Researcher: A tryptophan stands out on a helix of our target, 7,8-dihydroneopterin aldolase from Legionellales, at the site facing an 80-residue minibinder.

The target sequence is MDLLIISALCVKTHIGIYEWEQKITQTLEVDIEIATDKRNCQDKIENTLDYDAIAKKVTSYVENNSFALIETVAENIADLIIKSFAISQINICVSKPNAIKNAKNVSIKIFRTC

The starting binder is GEEEELEEKLRKIAEEFVSTMKDFLENLREKEKKGLLEEEEAESRYNYYNDNVSQFAEWLGEESKKVLKEFKEKMKKIEQ

Co-folded model of the target and the binder:
Amino acid sequence: MDLLIISALCVKTHIGIYEWEQKITQTLEVDIEIATDKRNCQDKIENTLDYDAIAKKVTSYVENNSFALIETVAENIADLIIKSFAISQINICVSKPNAIKNAKNVSIKIFRTC
Amino acid sequence: GEEEELEEKLRKIAEEFVSTMKDFLENLREKEKKGLLEEEEAESRYNYYNDNVSQFAEWLGEESKKVLKEFKEKMKKIEQ
Repeated sequence: MDLLIISALCVKTHIGIYEWEQKITQTLEVDIEIATDKRNCQDKIENTLDYDAIAKKVTSYVENNSFALIETVAENIADLIIKSFAISQINICVSKPNAIKNAKNVSIKIFRTC
Repeated sequence: GEEEELEEKLRKIAEEFVSTMKDFLENLREKEKKGLLEEEEAESRYNYYNDNVSQFAEWLGEESKKVLKEFKEKMKKIEQ
């Protein structure tokens, strides 16, 4: 099973439960892993998943919305990709750096199927 | 009045922000003193917090202009 991996996609949004967090933008990191089959792509973009289109779709979605919970961000990204690109299996990790003083980041990792 | 309620709301949001940033910066300074952070990581975290402060200050400035505008409009009505 082949994986298309997009690592550390940086997206800026309003994120957090504190009211001040909704007044500024903060950067989230999104990791995306999609099960795919590349054996017969014949070096042609139309025969494989378009990772540029996926990244642009996710970025646009997140940057045009506001969120309280990173769990919601992850769930909505997975749903968006599954529906927009007809994906059957996806792993998403959304990380919020510097969200807790004693931790480097806080992350949510989800697995979704169609 | 409305401007007084807006001022109180802004003050509470600003107090929450300042309290959070002080807590984060004090923690970061303590880790630096103990040698628990590499110089590059410490700089990255300071830059992150500085960006948050810059954005919040800009937002607060714009909201403060709204309070002043409402006050000026009320003064114009009193003069009439």

Modeller: The structures and every change in binding are computed predictions, with no measurement to confirm them. Two binder helices gather around target W20 and reach the target loops carrying I24, T25, N98 and K101. Each trial is compared with the working design, the best so far.

Researcher: If the binder carries I13→H/F24→Y/Q55→Y, is its binding predicted to get stronger?

Modeller: No, it is predicted to weaken greatly. Originally, binder I13 rests against target E19 and W20, F24 against target K101, and Q55 against target I24 while hydrogen-bonding to T25. The variant cannot be placed reliably, so no single edit takes the blame.

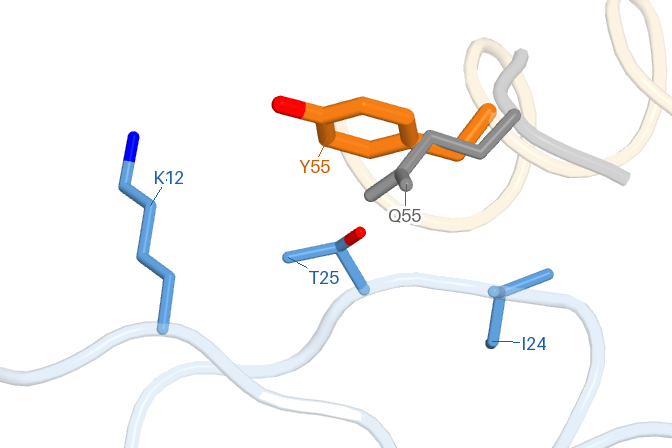
Binder edit Q55→Y near target K12, I24 and T25, with the old side chain gray, the new one orange and target residues blue. Dashes in these pictures mark polar contacts in a single prediction; the text follows the consensus of the predictions, so the two can differ.

Researcher: Is the F56→D variant a stronger binder?

Modeller: No, it is predicted to be far weaker. F56, on the binder's second helix, lies against target W20, and with aspartate there is no dependable pose. A small, charged group is probably a poor partner for that broad ring.

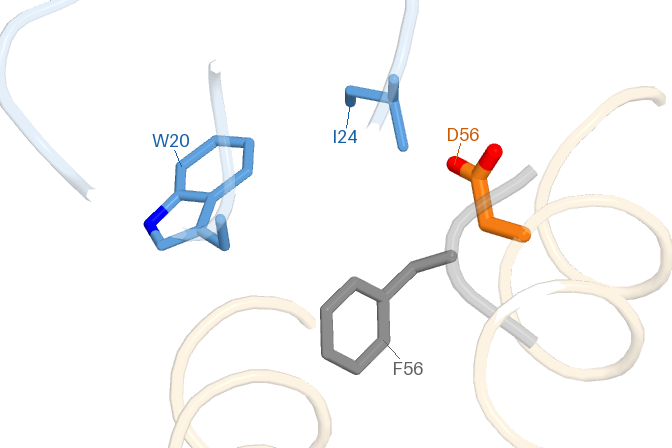
F56→D, overlaid on the earlier design's pose, with target W20 and I24.

Researcher: Does F24→N/R45→E/F56→L bind more tightly than the working design?

Modeller: No, computed binding is much weaker. Binder L56 still meets target W20 and adds I24, but N24 only grazes target N98 and K101, and binder position 45 remains marginal. Losing aromatic surface may matter, though the edits aren't separated.

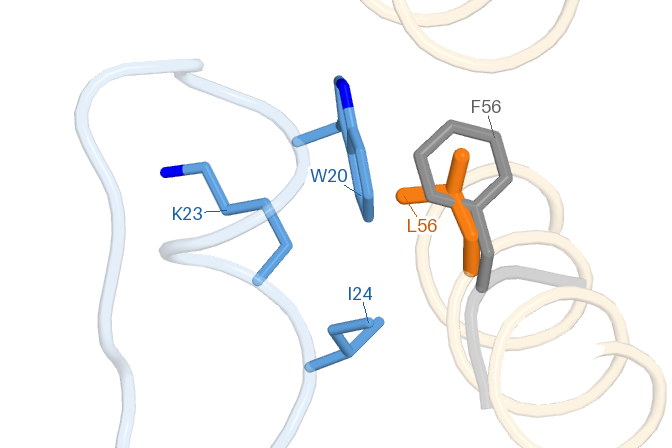
F56→L with target W20, K23 and I24.

Researcher: In the model, does I13→H alone tighten or loosen the complex?

Modeller: It loosens it greatly. On the binder's first helix, histidine keeps target E19 but loses W20, and binder E16 parts from target Y18 and W20. Isoleucine's branched, nonpolar shape seems to suit the tryptophan better.

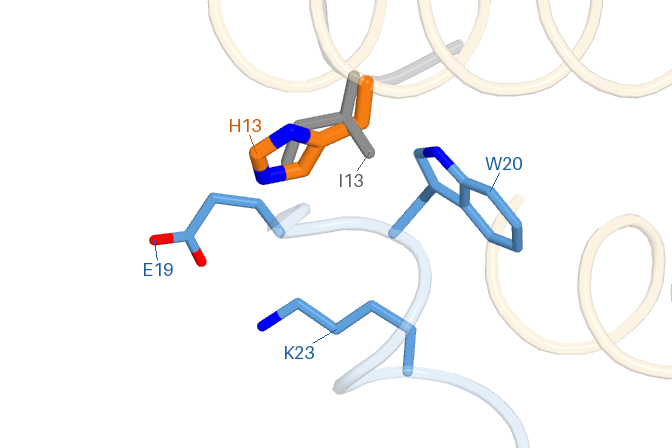
I13→H with target E19, W20 and K23.

Researcher: Would I13→L/F24→L/N27→R strengthen binding?

Modeller: No, it is expected to weaken sharply. Binder L13 also loses target W20, and L24 hardly reaches target K101. Binder R27 touches target K101 and N102 without the old hydrogen bond, while R45 gains one to the target's K101 backbone. Shape may matter at binder position 13, but the accompanying edits leave that uncertain.

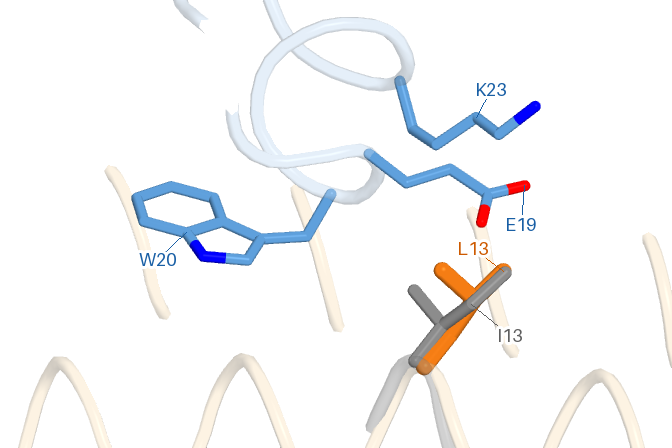
I13→L with target E19, W20 and K23.

Researcher: Is the E16→F variant stronger?

Modeller: No, it is predicted to bind about as well. Either side chain lies against target Y18 and W20. Elsewhere, gains such as binder F24 meeting target N98 accompany lost hydrogen bonds to target Q26 and N102.

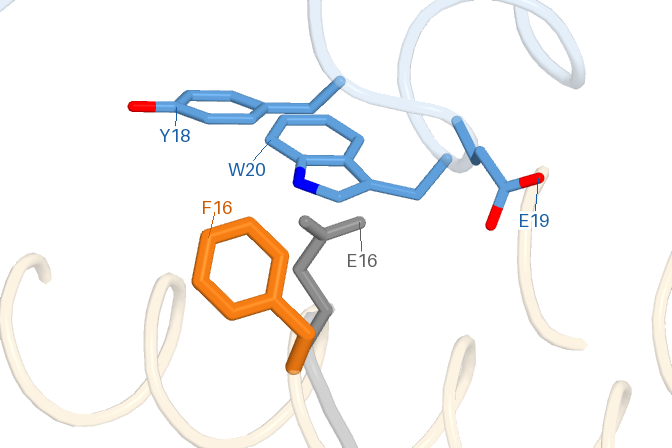
E16→F with target Y18, E19 and W20.

Researcher: Does T20→V make the binder hold more tightly?

Modeller: No, modelled binding is essentially unchanged. Valine keeps threonine's contact with target W20 and adds Y18. The two are similar in size, and the hydroxyl appears dispensable.

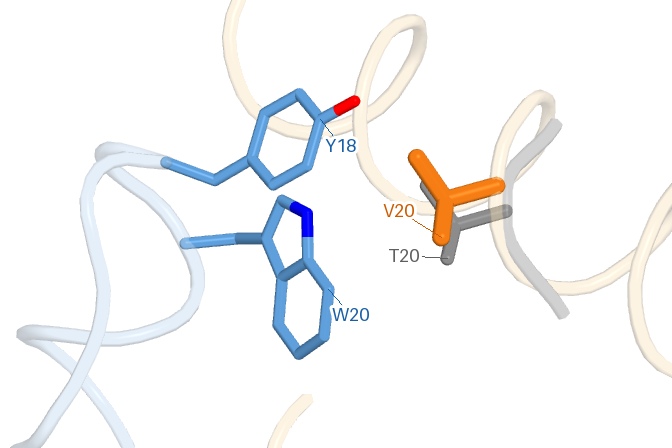
T20→V with target Y18 and W20.

Researcher: Does E16→Q/F17→Y/R45→M tighten or loosen the modelled complex?

Modeller: It loosens it. Binder Q16 keeps target Y18 and W20, Y17 keeps W20, and M45 only brushes target N98. Elsewhere, binder N52 loses target I24, and binder F24 shifts from target K101 to N98. These contacts don't single out a cause.

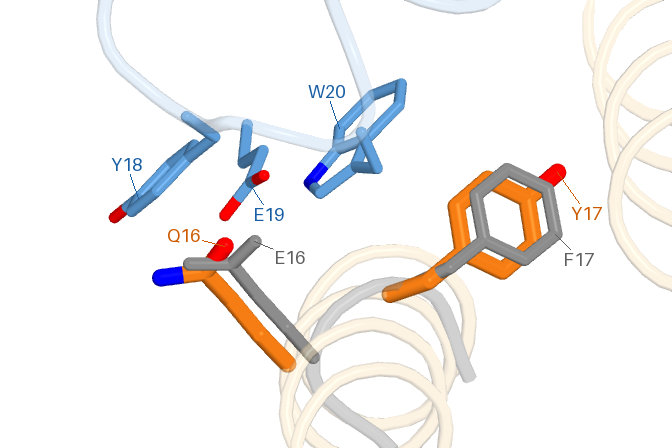
E16→Q/F17→Y with target Y18, E19 and W20.

Researcher: If the binder carries Q55→I, does binding get stronger?

Modeller: No, the prediction is that it weakens. Isoleucine still touches target I24, but cannot make glutamine's hydrogen bonds to the backbone and side chain of target T25. New hydrogen bonds from binder E16 and T20 to target W20 apparently don't compensate.

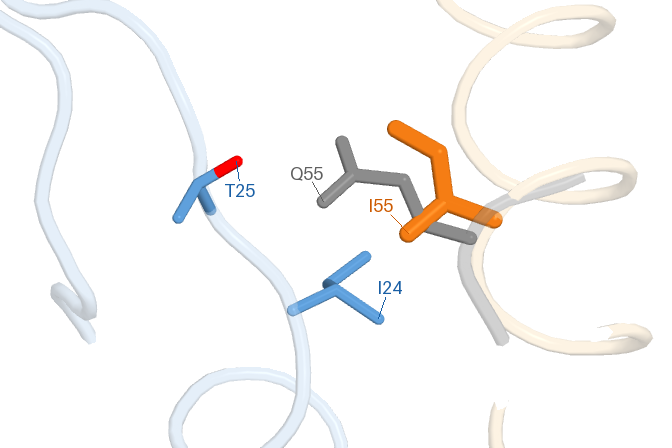
Q55→I with target I24 and T25.

Researcher: Does K31→L make a stronger binder?

Modeller: No, predicted binding is about the same. Lysine only skims target K101 and N102, and leucine makes no lasting contact, so this position looks peripheral.

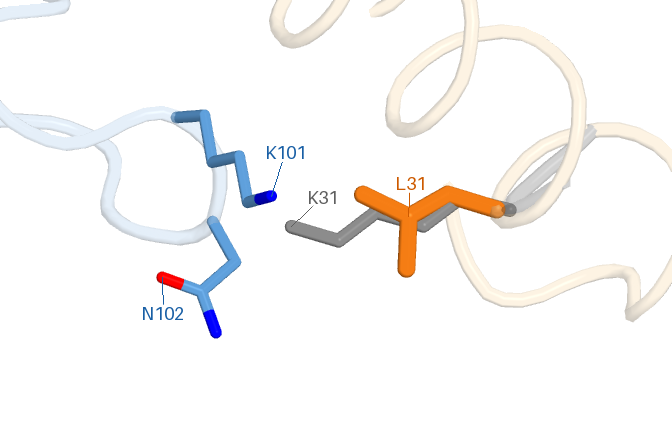
K31→L with target K101 and N102.

Researcher: Does E16→L bind more tightly than the working design?

Modeller: No, computed binding is essentially unchanged. Leucine sits against target Y18 and W20, as glutamate and phenylalanine do. Making this position nonpolar seems to add nothing.

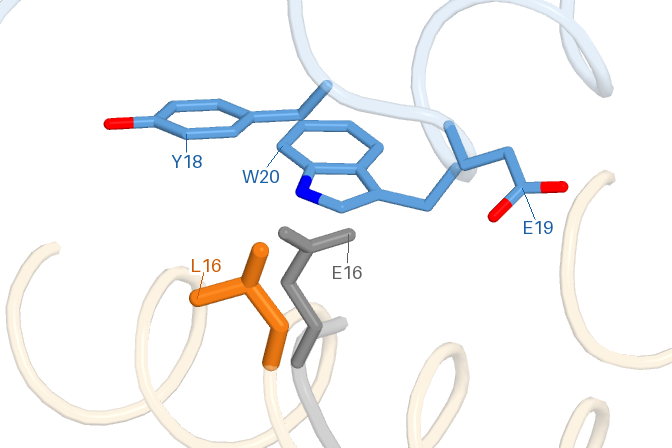
E16→L with target Y18, E19 and W20.

Researcher: In the model, does I13→K tighten or loosen the complex?

Modeller: It loosens it severely. Isoleucine's contacts with target E19 and W20 give way to an uncertain pose. Although E19 offers an opposite charge, putting lysine in this nonpolar contact probably costs too much.

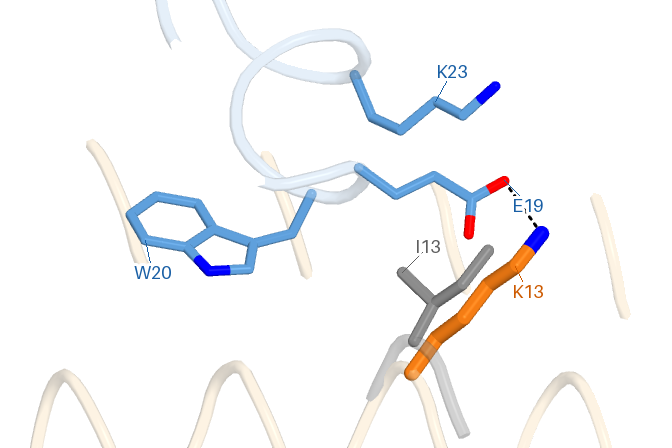
I13→K with target E19, W20 and K23.

Researcher: Would binding get stronger with Y48→E?

Modeller: Yes, it is predicted to strengthen, and this becomes the working design. Tyrosine, on the second helix, hydrogen-bonds to target Q26 and leans on N98. Glutamate instead touches target P97 and hydrogen-bonds to N98, whose amide may suit a carboxylate. Meanwhile, binder F24 moves from target K101 to N98, binder M21 leaves target W20, and binder N27 loses its bond to target N102.

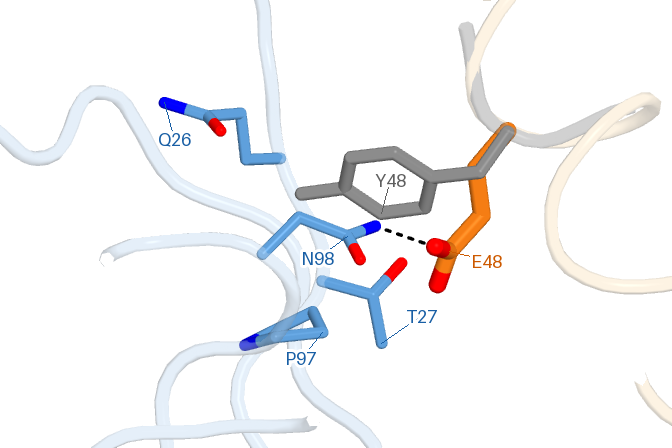
Y48→E with target Q26, T27, P97 and N98.

Researcher: With E48 in place, is F17→T/F24→S/F56→I a stronger binder?

Modeller: No, it is predicted to be much weaker. The edits remove the binder's F17 and F56 rings from target W20 and its F24 ring from target N98, leaving no trustworthy pose. Lost aromatic packing is a plausible cause, though each edit's share is unknown.

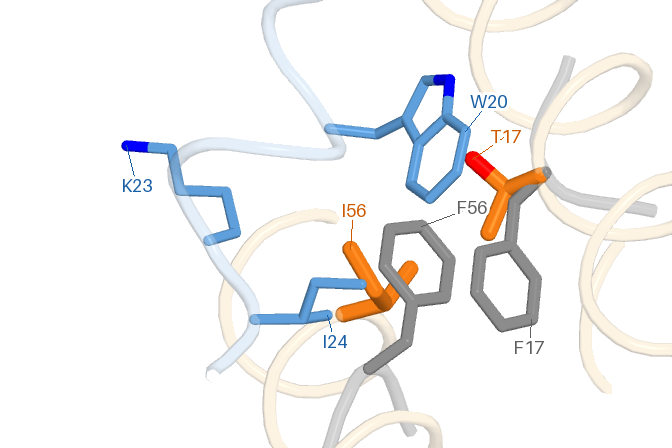
F17→T/F56→I with target W20, K23 and I24.

Researcher: Does the Q55→S variant bind more tightly?

Modeller: No, modelled binding is far weaker. Serine retains contact with target I24 but loses the hydrogen bonds to T25. It is polar, yet probably too short to bridge the gap.

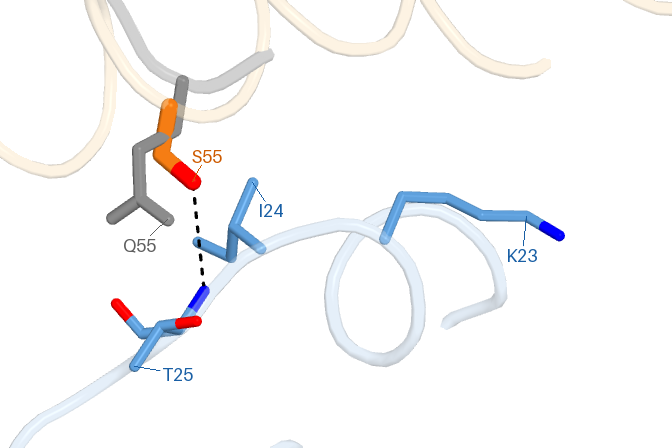
Q55→S with target K23, I24 and T25.

Researcher: Does F24→R/N52→Q/E62→K tighten or loosen the computed complex?

Modeller: It tightens it, and all three edits join the working design. Binder R24 keeps phenylalanine's contact with target N98 and adds hydrogen bonds to that residue's backbone and to target Q26. Binder Q52, longer than asparagine, stays against target I24 and now bonds to the T25 backbone. Binder position 62 makes no stable contact either way.

Elsewhere, binder F17 gains target I24, and binder D23 forms a salt bridge with target K101. Binder R45 and E48 lose their bonds to target N98, with E48 turning to the target's T27 backbone. The new backbone bonds may explain the gain, but no edit is isolated.

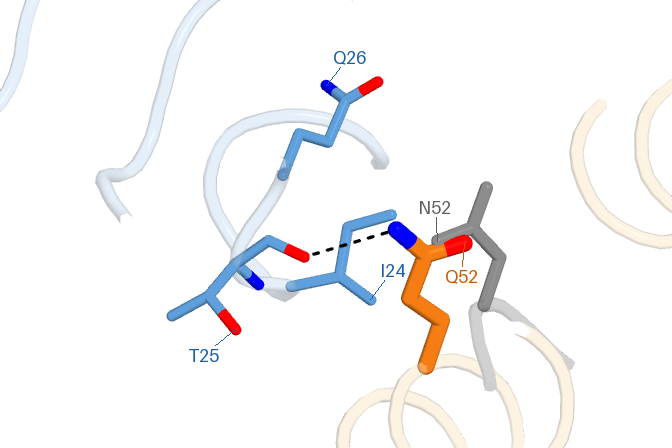
N52→Q with target I24, T25 and Q26.

Researcher: If the binder also carries K9→Y, does binding get stronger?

Modeller: No, it is expected to stay about the same, so the edit isn't kept. Tyrosine rests on target E19 and hydrogen-bonds to it, where lysine scarcely reaches. Binder E48 loses its bond to the target's T27 backbone, perhaps offsetting that.

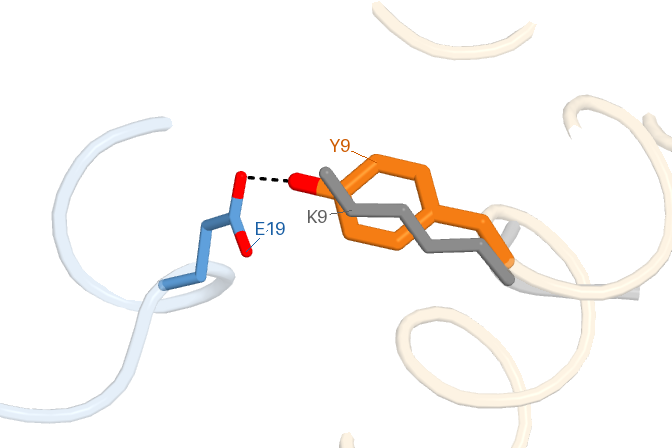
K9→Y with target E19.

Researcher: Is the Q55→W variant a stronger binder?

Modeller: No, it is predicted to be far weaker. Tryptophan covers target I24 and T25 but, like isoleucine and serine, lacks glutamine's hydrogen bonds. Bulk appears to be no substitute.

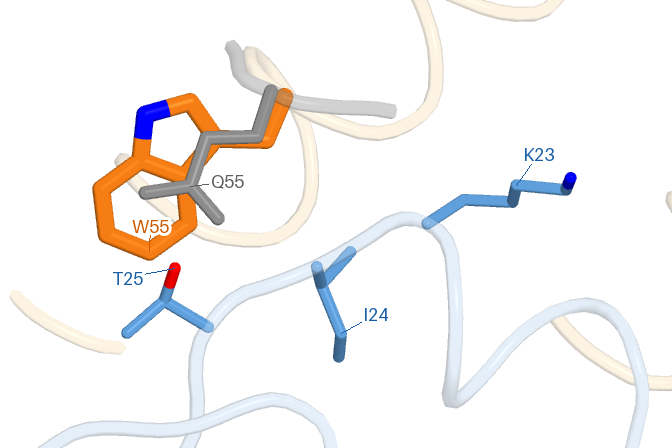
Q55→W with target K23, I24 and T25.

Researcher: Which design comes out best overall?

Modeller: The one carrying F24→R/Y48→E/N52→Q/E62→K. It has a confidently modelled interface and is predicted to bind far better than the start.

Its sequence is GEEEELEEKLRKIAEEFVSTMKDRLENLREKEKKGLLEEEEAESRYNEYNDQVSQFAEWLGKESKKVLKEFKEKMKKIEQ

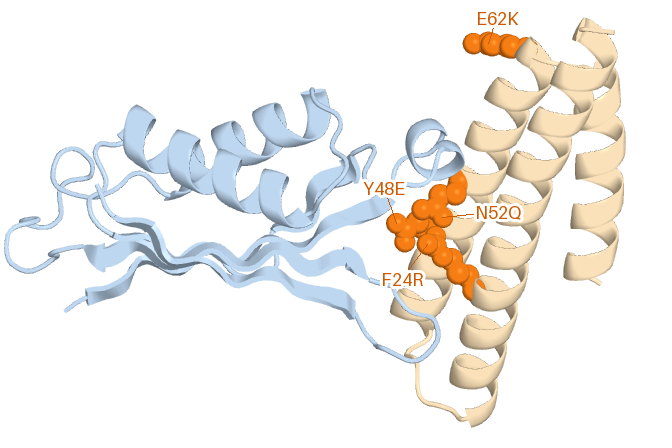
The whole final complex, with the target pale blue, the binder pale orange and side chains that differ from the start as orange spheres.

Researcher: What does this target want from a binder?

Modeller: Around target W20, the predictions favor nonpolar packing from binder I13, F17 and F56, with single edits supporting I13 and F56. Binder position 20 accepts threonine or valine. Binder W59 against target K23, and binder D23 paired with target K101, flank the interface, though no trial edits either.

Along target T25 to T27 and at N98, they favor polar side chains long enough to reach the backbone: binder Q55, E48 and, on joint evidence only, R24 and Q52.

They argue against charge at binder positions 13 and 56, histidine at 13, removing several aromatic rings together, and giving up Q55's amide. Extra nonpolar surface at binder positions 9, 16 or 31 brings no predicted gain.